Design review of a nanobody against the hydroxylase Patl_2273

The site posed a mixed chemical problem: a binder had to satisfy polar backbone groups along a strand and a loop while also covering aromatic side chains and accommodating charged ones. The target was the Fe2OG dioxygenase domain of the PKHD-type hydroxylase Patl_2273 from Pseudoalteromonas atlantica. All structures and outcomes here were predicted by modelling, and none was tested in the laboratory.

Target sequence: KIYPPKFNRYQGGEHYGLHVDASVMPIPNSHQMLRTDLSATLFLSEPKTYDGGELSIETQFGLQQIKLNAGSVILYPANSLHQVNPVTKGRRTASFFWIES

Starting nanobody, 124 residues: QVQLVESGGGLVQAGGSLRLSCAASGFTSSTDTDAWFRRAPGKEREFVAAINSNGGSTYYTDSVKGRFTISRDHAKNTVSLQMNSLRPEDTAVYYCARFRGFIILLQDGQYDYWGQGTRVTVSA

The two are predicted to dock like this:
């Protein structure tokens, strides 16, 4: 079960601060809730077209900085502490959604 | 029926202040993100500020940071935008928007519910 994808485009210093994702979300036009077992980020901008904008995820092995090719997706636990670093040059477009496994 | 209604717009001189309010009605209890967008004459609608109900995290576009404060009153189900040190370039129709989720979204097409807008005019 997948939450309908959402998008953000960042530029000019825009970012998303450190957080964990909520553990449930209401499904649009429904009385049902989706359990957010996994968070998904689909990269839509080529990494060479922007500076910054790494998806930063805290893991037991330290901070992982992730900036994949356009068309690539990463799945990570929704309760992981993560952020999007400021985009200081260019534009970063990504899609994100949640998966109940 | 769910509804968002903005109020508090008007005419103000540069350097002045206004407080906008957005009253939400008919929504079931949930995690929501509320945002203010604005449309200046001849321009596309742009993001101003947002607040989520999960922890009250806020985000501001750079041009208003330090001058505008977004806040939420859960008891009254209202979202307010305190606008200080207003400039002529803040002149716009201001819209309240809601996404039924926790994430702050910067593009207007990502919000599901919208108010009709309230006009703010800042004279030199």

Numbering ran sequentially along each chain, without an antibody scheme. In the starting model, the binder's CDR3 loop lay along a target strand, with backbone hydrogen bonds from Ile104 and Leu106 to target Asn8 and from Gln110 to target Lys6. Binder Phe102 and Ile103 covered a hydrophobic patch around target Trp98, and Tyr59 in CDR2 met target Glu14 and His15. Each variant changed the binder and was compared with the baseline, the best design up to that point.

Computationally, the binder carrying p.Gly56Asp + p.Phe102Asp + p.Gln110Met bound far less favorably than the starting baseline. Gly56 had made no lasting contact, but Phe102 had rested against target Asp21, Ala22, Met25 and Trp98, and Gln110 had hydrogen-bonded to the backbone of target Phe7. The variant could not be placed reliably. A carboxylate near target Asp21 may have been repelled, and methionine lacked glutamine's hydrogen-bonding amide.

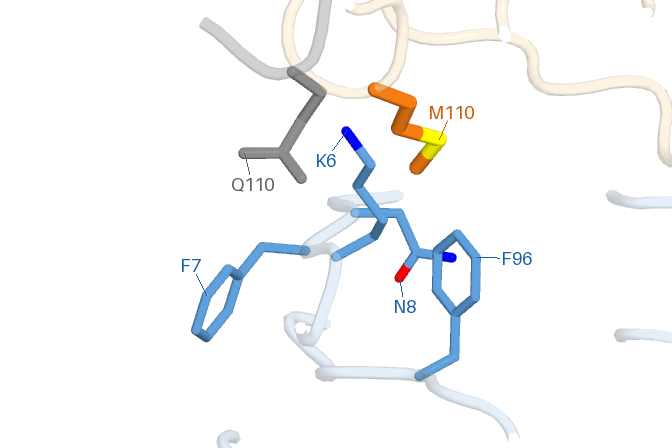
Binder p.Gln110Met is shown near target Lys6, Phe7, Asn8 and Phe96, with the old side chain gray, the new one orange and target residues blue. Here and below, any dashes link polar atoms that lie close in one sampled model; a bond that most other predictions lack is treated as absent in the text.

Basically, p.Tyr59Ile + p.Arg100Lys + p.Ile103Val left predicted binding about where it was, and the baseline stayed. Ile59 touched target Tyr16 in place of Glu14 and His15, while Lys100 remained as peripheral as the arginine. Val103 still reached target Tyr16, Phe96 and Trp98, suggesting that a shorter side chain could serve there. Binder Asp112 lost its salt bridge and Gln110 its backbone bond to target Lys6; the contacts did not explain why this cost so little.

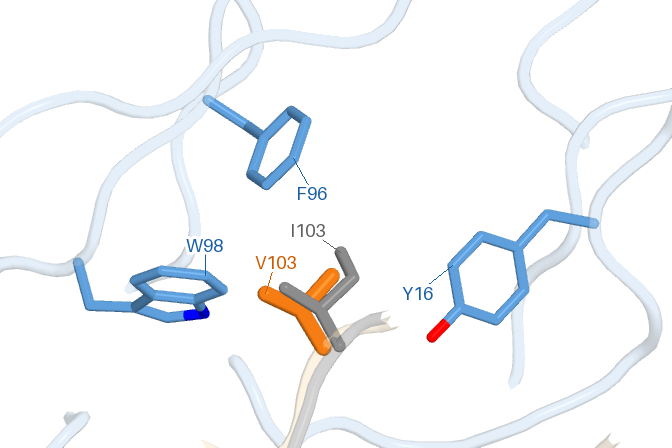
Binder p.Ile103Val is shown with target Tyr16, Phe96 and Trp98.

When p.Asn52Ile + p.Phe102Ser + p.Leu106Tyr was introduced, predicted binding improved, and this variant became the baseline. Tyr106 kept leucine's contacts with target Asn8, Tyr10 and Glu14, and also reached His15 and hydrogen-bonded to its backbone, as a ring tipped with a hydroxyl could. Ser102 gave up phenylalanine's packing for a backbone bond to target Tyr16, and position 52 went from grazing that tyrosine to no steady contact. Binder Tyr59 moved its hydrogen bond from the backbone of target His15 to that of Gly17. No single change could be credited.

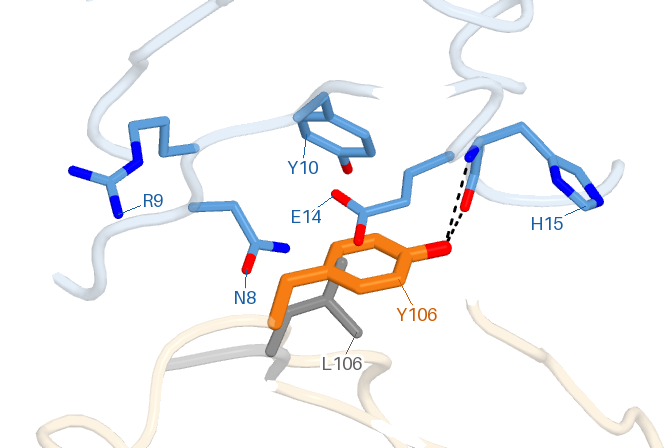
Binder p.Leu106Tyr is shown with target Asn8, Arg9, Tyr10, Glu14 and His15.

My reading of the prediction was that p.Phe99Pro + p.Ile104Leu greatly weakened binding. Phe99 had leaned on target Lys6, and Ile104 had lain against target Tyr16 while bonding to Asn8 through its backbone. No dependable arrangement emerged for the variant. Proline may have distorted CDR3, and leucine lacked the beta branching that favors an extended backbone.

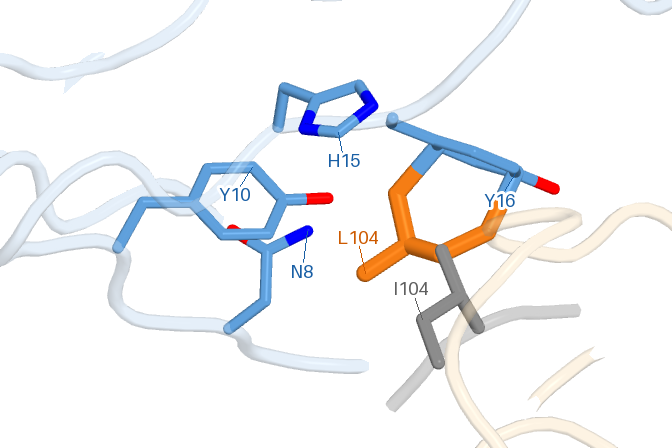
Binder p.Ile104Leu is shown with target Asn8, Tyr10, His15 and Tyr16.

As far as modelled binding went, p.Thr58Ala + p.Tyr106Leu was highly detrimental. Leu106 retained the contacts with target Asn8, Tyr10 and Glu14 but lost both the packing and the hydrogen bond at His15. Binder Tyr59 also let go of target Tyr16 and Gly17. Position 58 made no steady contact in either form, so losing the tyrosine was the likelier cause, although an indirect effect of Ala58 on its neighbor remained possible.

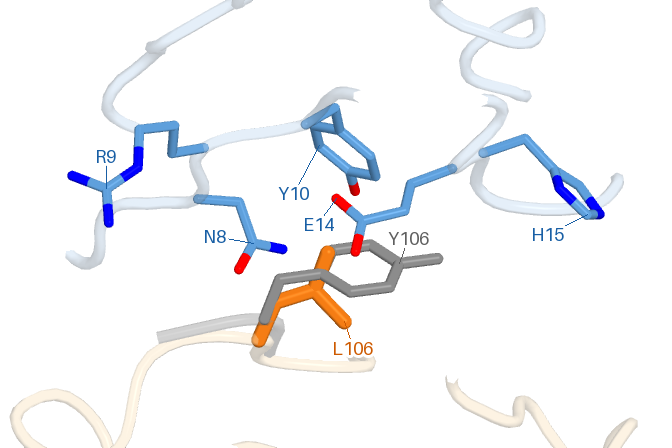
Binder p.Tyr106Leu is shown with target Asn8, Arg9, Tyr10, Glu14 and His15.

On evaluation, the binder with p.Tyr59Leu + p.Ile104Gln was predicted to bind much more weakly than the baseline. Leu59 lost the tyrosine's hold on target His15, Tyr16 and Gly17. Gln104 still touched target Tyr16, but its backbone bond moved from Asn8 to Tyr10, and the binder shifted on the site. This suggested a disturbed pairing with the target strand.

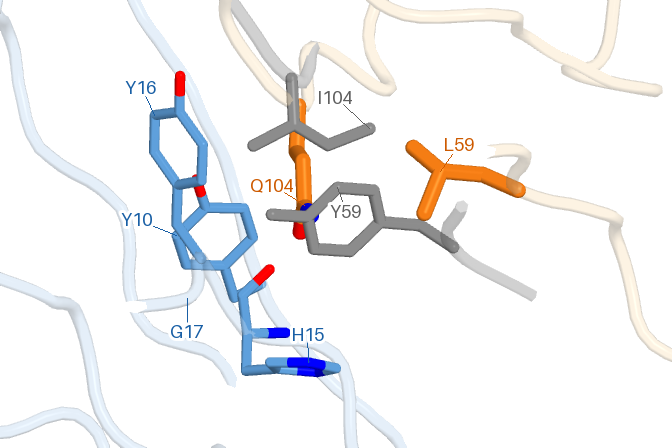
Binder p.Tyr59Leu + p.Ile104Gln is shown with target Tyr10, His15, Tyr16 and Gly17.

Computationally, the binder carrying p.Tyr59His + p.Ile104Phe compared very unfavorably with the baseline. Phe104 preserved the contacts with target Asn8 and Tyr16, whereas His59 only brushed target His15 and made no bond to Gly17. Binder Tyr106 also stopped packing against target His15. The shorter ring at 59 plausibly failed to span the target loop, though the bulk at 104 could have contributed.

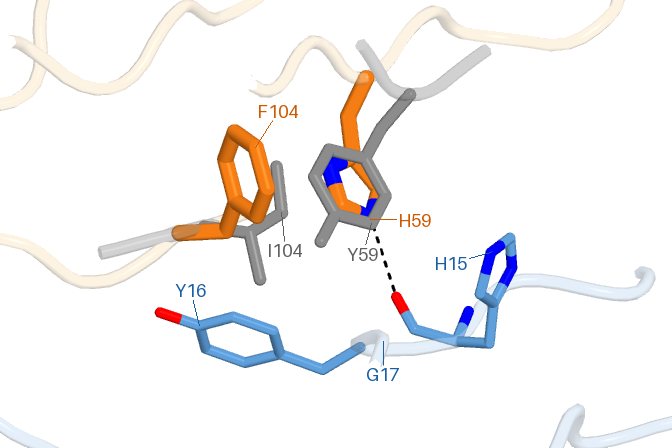
Binder p.Tyr59His + p.Ile104Phe is shown with target His15, Tyr16 and Gly17.

Basically, p.Ser102Gly + p.Ile103Ala pushed predicted binding upward, and both changes entered the baseline. Gly102 kept the backbone bond to target Tyr16, and Ala103 still met Tyr16 and Phe96 while releasing Trp98. Binder Phe99 gained target Tyr3 and Met25, and Ser30 in CDR1 gained target Pro26, although some packing against target Lys6 and His15 was lost. Smaller side chains may have let the rest of the binder settle closer.

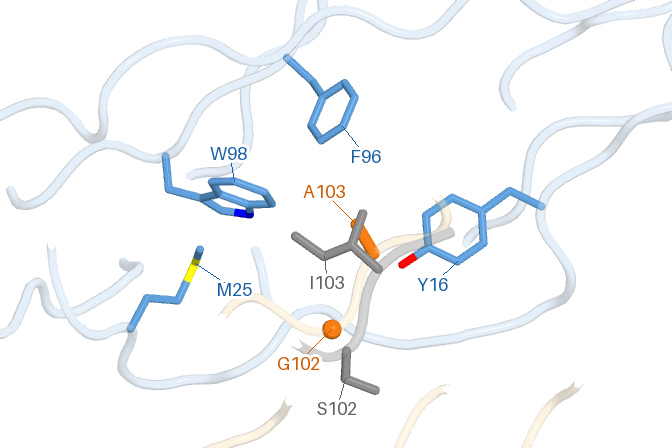
Binder p.Ser102Gly + p.Ile103Ala is shown with target Tyr16, Met25, Phe96 and Trp98.

When p.Ile52Val + p.Gly102Pro + p.Asp112Glu was introduced, computed binding weakened sharply. Val52 lost a marginal touch on target Tyr16, while Pro102 kept its backbone bond there and added target Ala22 and Met25. Glu112 held the salt bridge to target Lys6 but left Pro28. Binder Phe99 lost target Met25 and Trp98, and Ser30 lost target Pro26, so the proline ring may have displaced more useful packing.

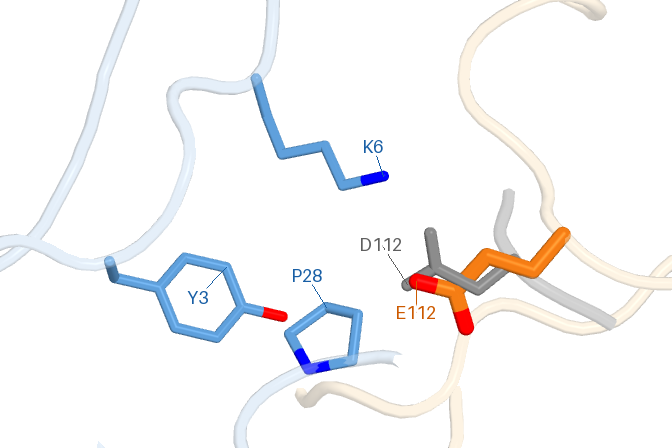
Binder p.Asp112Glu is shown with target Tyr3, Lys6 and Pro28.

My expectation from the model was that p.Leu105Ser + p.Tyr106Leu + p.Gln110Met severely weakened binding. The changes removed the leucine that had covered target Phe96, along with the side chains that had bonded to the backbones of target His15 and Phe7. With no trustworthy structure for the variant, these losses could not be weighed separately.

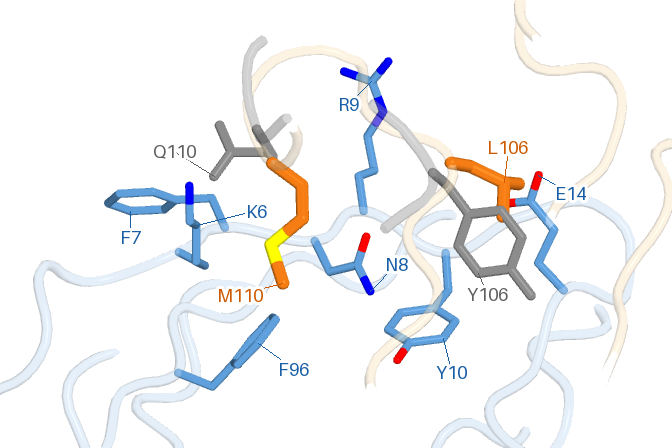
Binder p.Tyr106Leu + p.Gln110Met is overlaid on the baseline pose near target Lys6, Phe7, Asn8, Tyr10 and Glu14.

For predicted binding, p.Gly102Asp + p.Leu105Gln was strongly detrimental. Gly102 had bonded to target Tyr16 and Leu105 had sat against target Phe96, but the new contacts could not be assigned with confidence. Both changes brought polar groups toward largely hydrophobic surface, where shedding their water was probably costly.

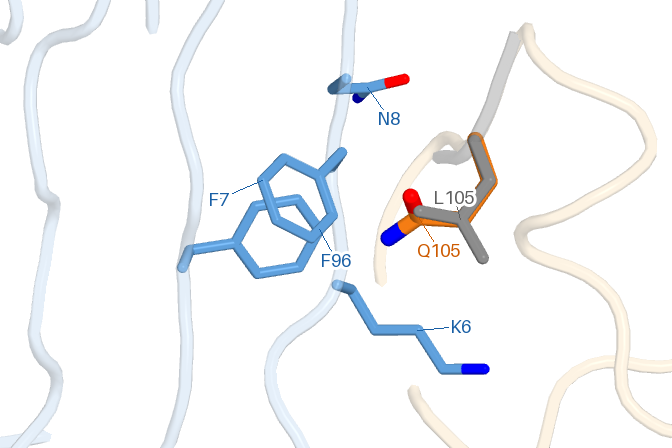
Binder p.Leu105Gln is overlaid on the baseline pose near target Lys6, Phe7, Asn8 and Phe96.

Once evaluated, the binder with p.Arg100Trp + p.Gly101Trp + p.Gln110Phe was expected to bind far more weakly than the baseline. Arg100 had rested on target Pro26, Gly101 had skimmed target Ala22 and Met25, and Gln110 had bonded to target Lys6 and Phe7. The modelling found no convincing complex. Large rings may have crowded the interface, and replacing glycine may have restricted the loop's turn.

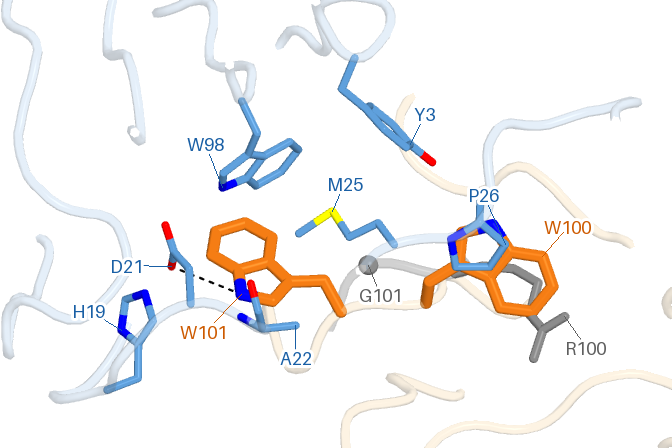
Binder p.Arg100Trp + p.Gly101Trp is shown with target Tyr3, Ala22, Met25, Pro26 and Trp98.

Computationally, the binder carrying p.Ser30Thr + p.Gly102Ala bound less favorably than the baseline. Thr30 still touched target Pro26, and Ala102 kept the backbone bond to target Tyr16. Binder Ile52 gained contact with that tyrosine, while Asp112 lost target Pro28. Each change added only a methyl group, and the contacts did not clearly explain the decline.

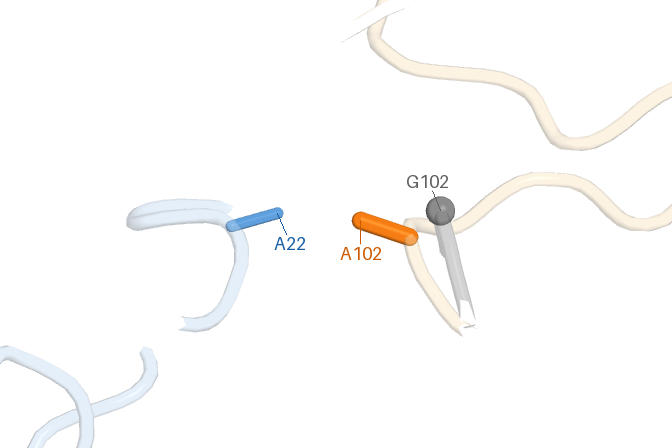
Binder p.Gly102Ala is shown with target Ala22.

In essence, p.Gln107Leu + p.Gln110Arg pushed predicted binding steeply downward. The glutamines had lain against target Arg9 and Phe7, respectively, and hydrogen-bonded to their backbones. The variant's placement was uncertain, but a leucine side chain could form no such bond, and arginine may have been repelled by target Lys6.

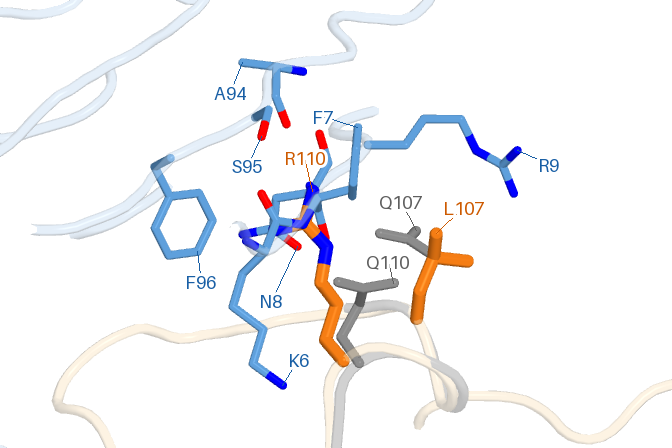
Binder p.Gln107Leu + p.Gln110Arg is overlaid on the baseline pose near target Lys6, Phe7, Asn8, Arg9 and Phe96.

When p.Ser30Glu + p.Phe99Ser + p.Tyr113Met was introduced, modelled binding was greatly weakened. Ser99 offered a hydrogen bond to target Lys6 in place of the ring's broad contact with Tyr3, Lys6, Met25 and Trp98. Glu30 left target Pro26, and Met113 lost the tyrosine's faint contact with target Pro28 and Asn29. Binder Ile104 and Tyr106 also lost their backbone bonds to target Asn8, suggesting that packing at this end of the site helped hold the strand pairing.

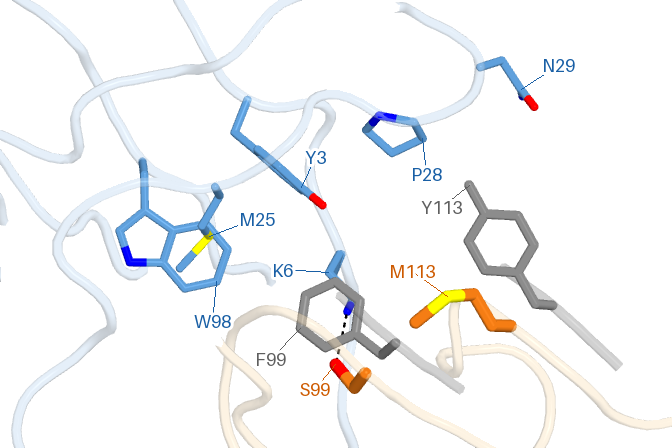
Binder p.Phe99Ser + p.Tyr113Met is shown with target Tyr3, Lys6, Met25, Pro28, Asn29 and Trp98.

My reading of the model was that p.Ala103Ile + p.Gln110Met weakened binding by a wide margin. Ile103 regained target Trp98, but binder Phe99 lost Trp98 and Tyr3 on the target, and Ser30 lost target Pro26. Met110 kept the backbone bond to target Lys6 and stayed against Phe7 without hydrogen-bonding to it. Either that missing bond or competition between binder positions 103 and 99 could have been responsible.

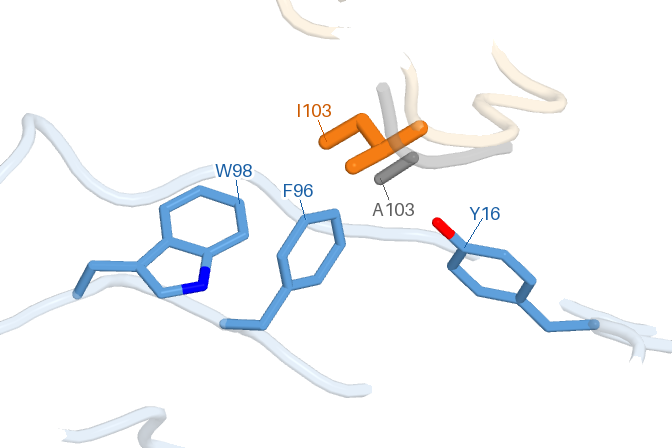
Binder p.Ala103Ile is shown with target Tyr16, Phe96 and Trp98.

As far as computed binding went, p.Ile104Asp + p.Tyr106Ser was very detrimental. The old side chains had covered target Tyr16, Tyr10 and Glu14, and no reliable complex was obtained without them. Serine was probably too short to reach the backbone of target His15, and aspartate would have put a charge where isoleucine had met an aromatic ring.

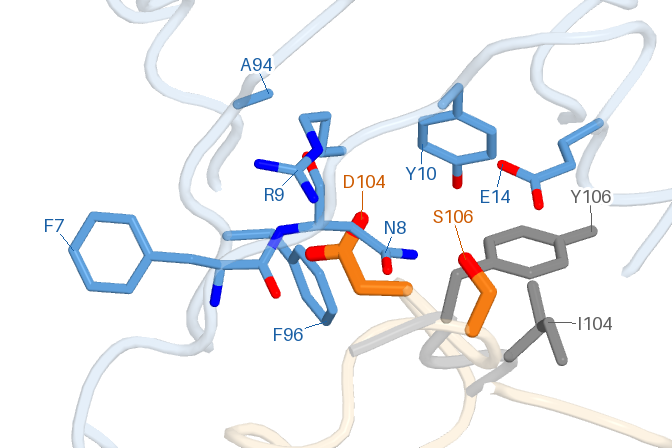
Binder p.Ile104Asp + p.Tyr106Ser is overlaid on the baseline pose near target Asn8, Arg9, Tyr10, Glu14 and Phe96.

The best design overall carried p.Asn52Ile + p.Phe102Gly + p.Ile103Ala + p.Leu106Tyr relative to the start. It was predicted to bind far better than the starting nanobody, with a confidently modelled interface.

Final sequence: QVQLVESGGGLVQAGGSLRLSCAASGFTSSTDTDAWFRRAPGKEREFVAAIISNGGSTYYTDSVKGRFTISRDHAKNTVSLQMNSLRPEDTAVYYCARFRGGAILYQDGQYDYWGQGTRVTVSA

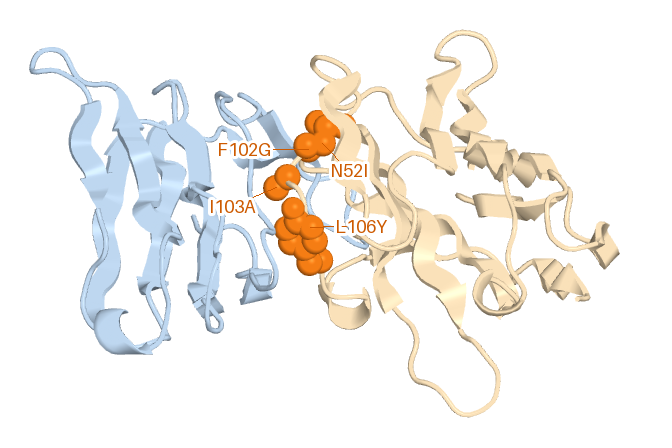
The whole final complex is shown with the target pale blue, the binder pale orange and the side chains that differ from the start as orange spheres.

The predictions favored a CDR3 stretched along the target strand, with backbone bonds from binder Ile104 and Tyr106 to target Asn8 and from Gln110 to target Lys6. They also favored side chains that could hydrogen-bond to target backbone: tyrosines at binder positions 59 and 106 for Gly17 and His15, and glutamines at 107 and 110 for Arg9 and Phe7. Binder Phe99, Ile104 and Leu105 supplied hydrophobic cover for target Trp98, Tyr16 and Phe96, respectively, and the best results came with glycine and alanine at 102 and 103. Binder Asp112 paired with target Lys6, although one variant lost both that bridge and Tyr59 at no evident net cost.

Because changes always came in groups, each positional preference remained an inference. With that limit, the predictions favored avoiding bulk or charge at binder positions 101 to 103, polar replacements at 104 and 105, and loss of the ring at 99, the tyrosine at 106 or the glutamine at 110.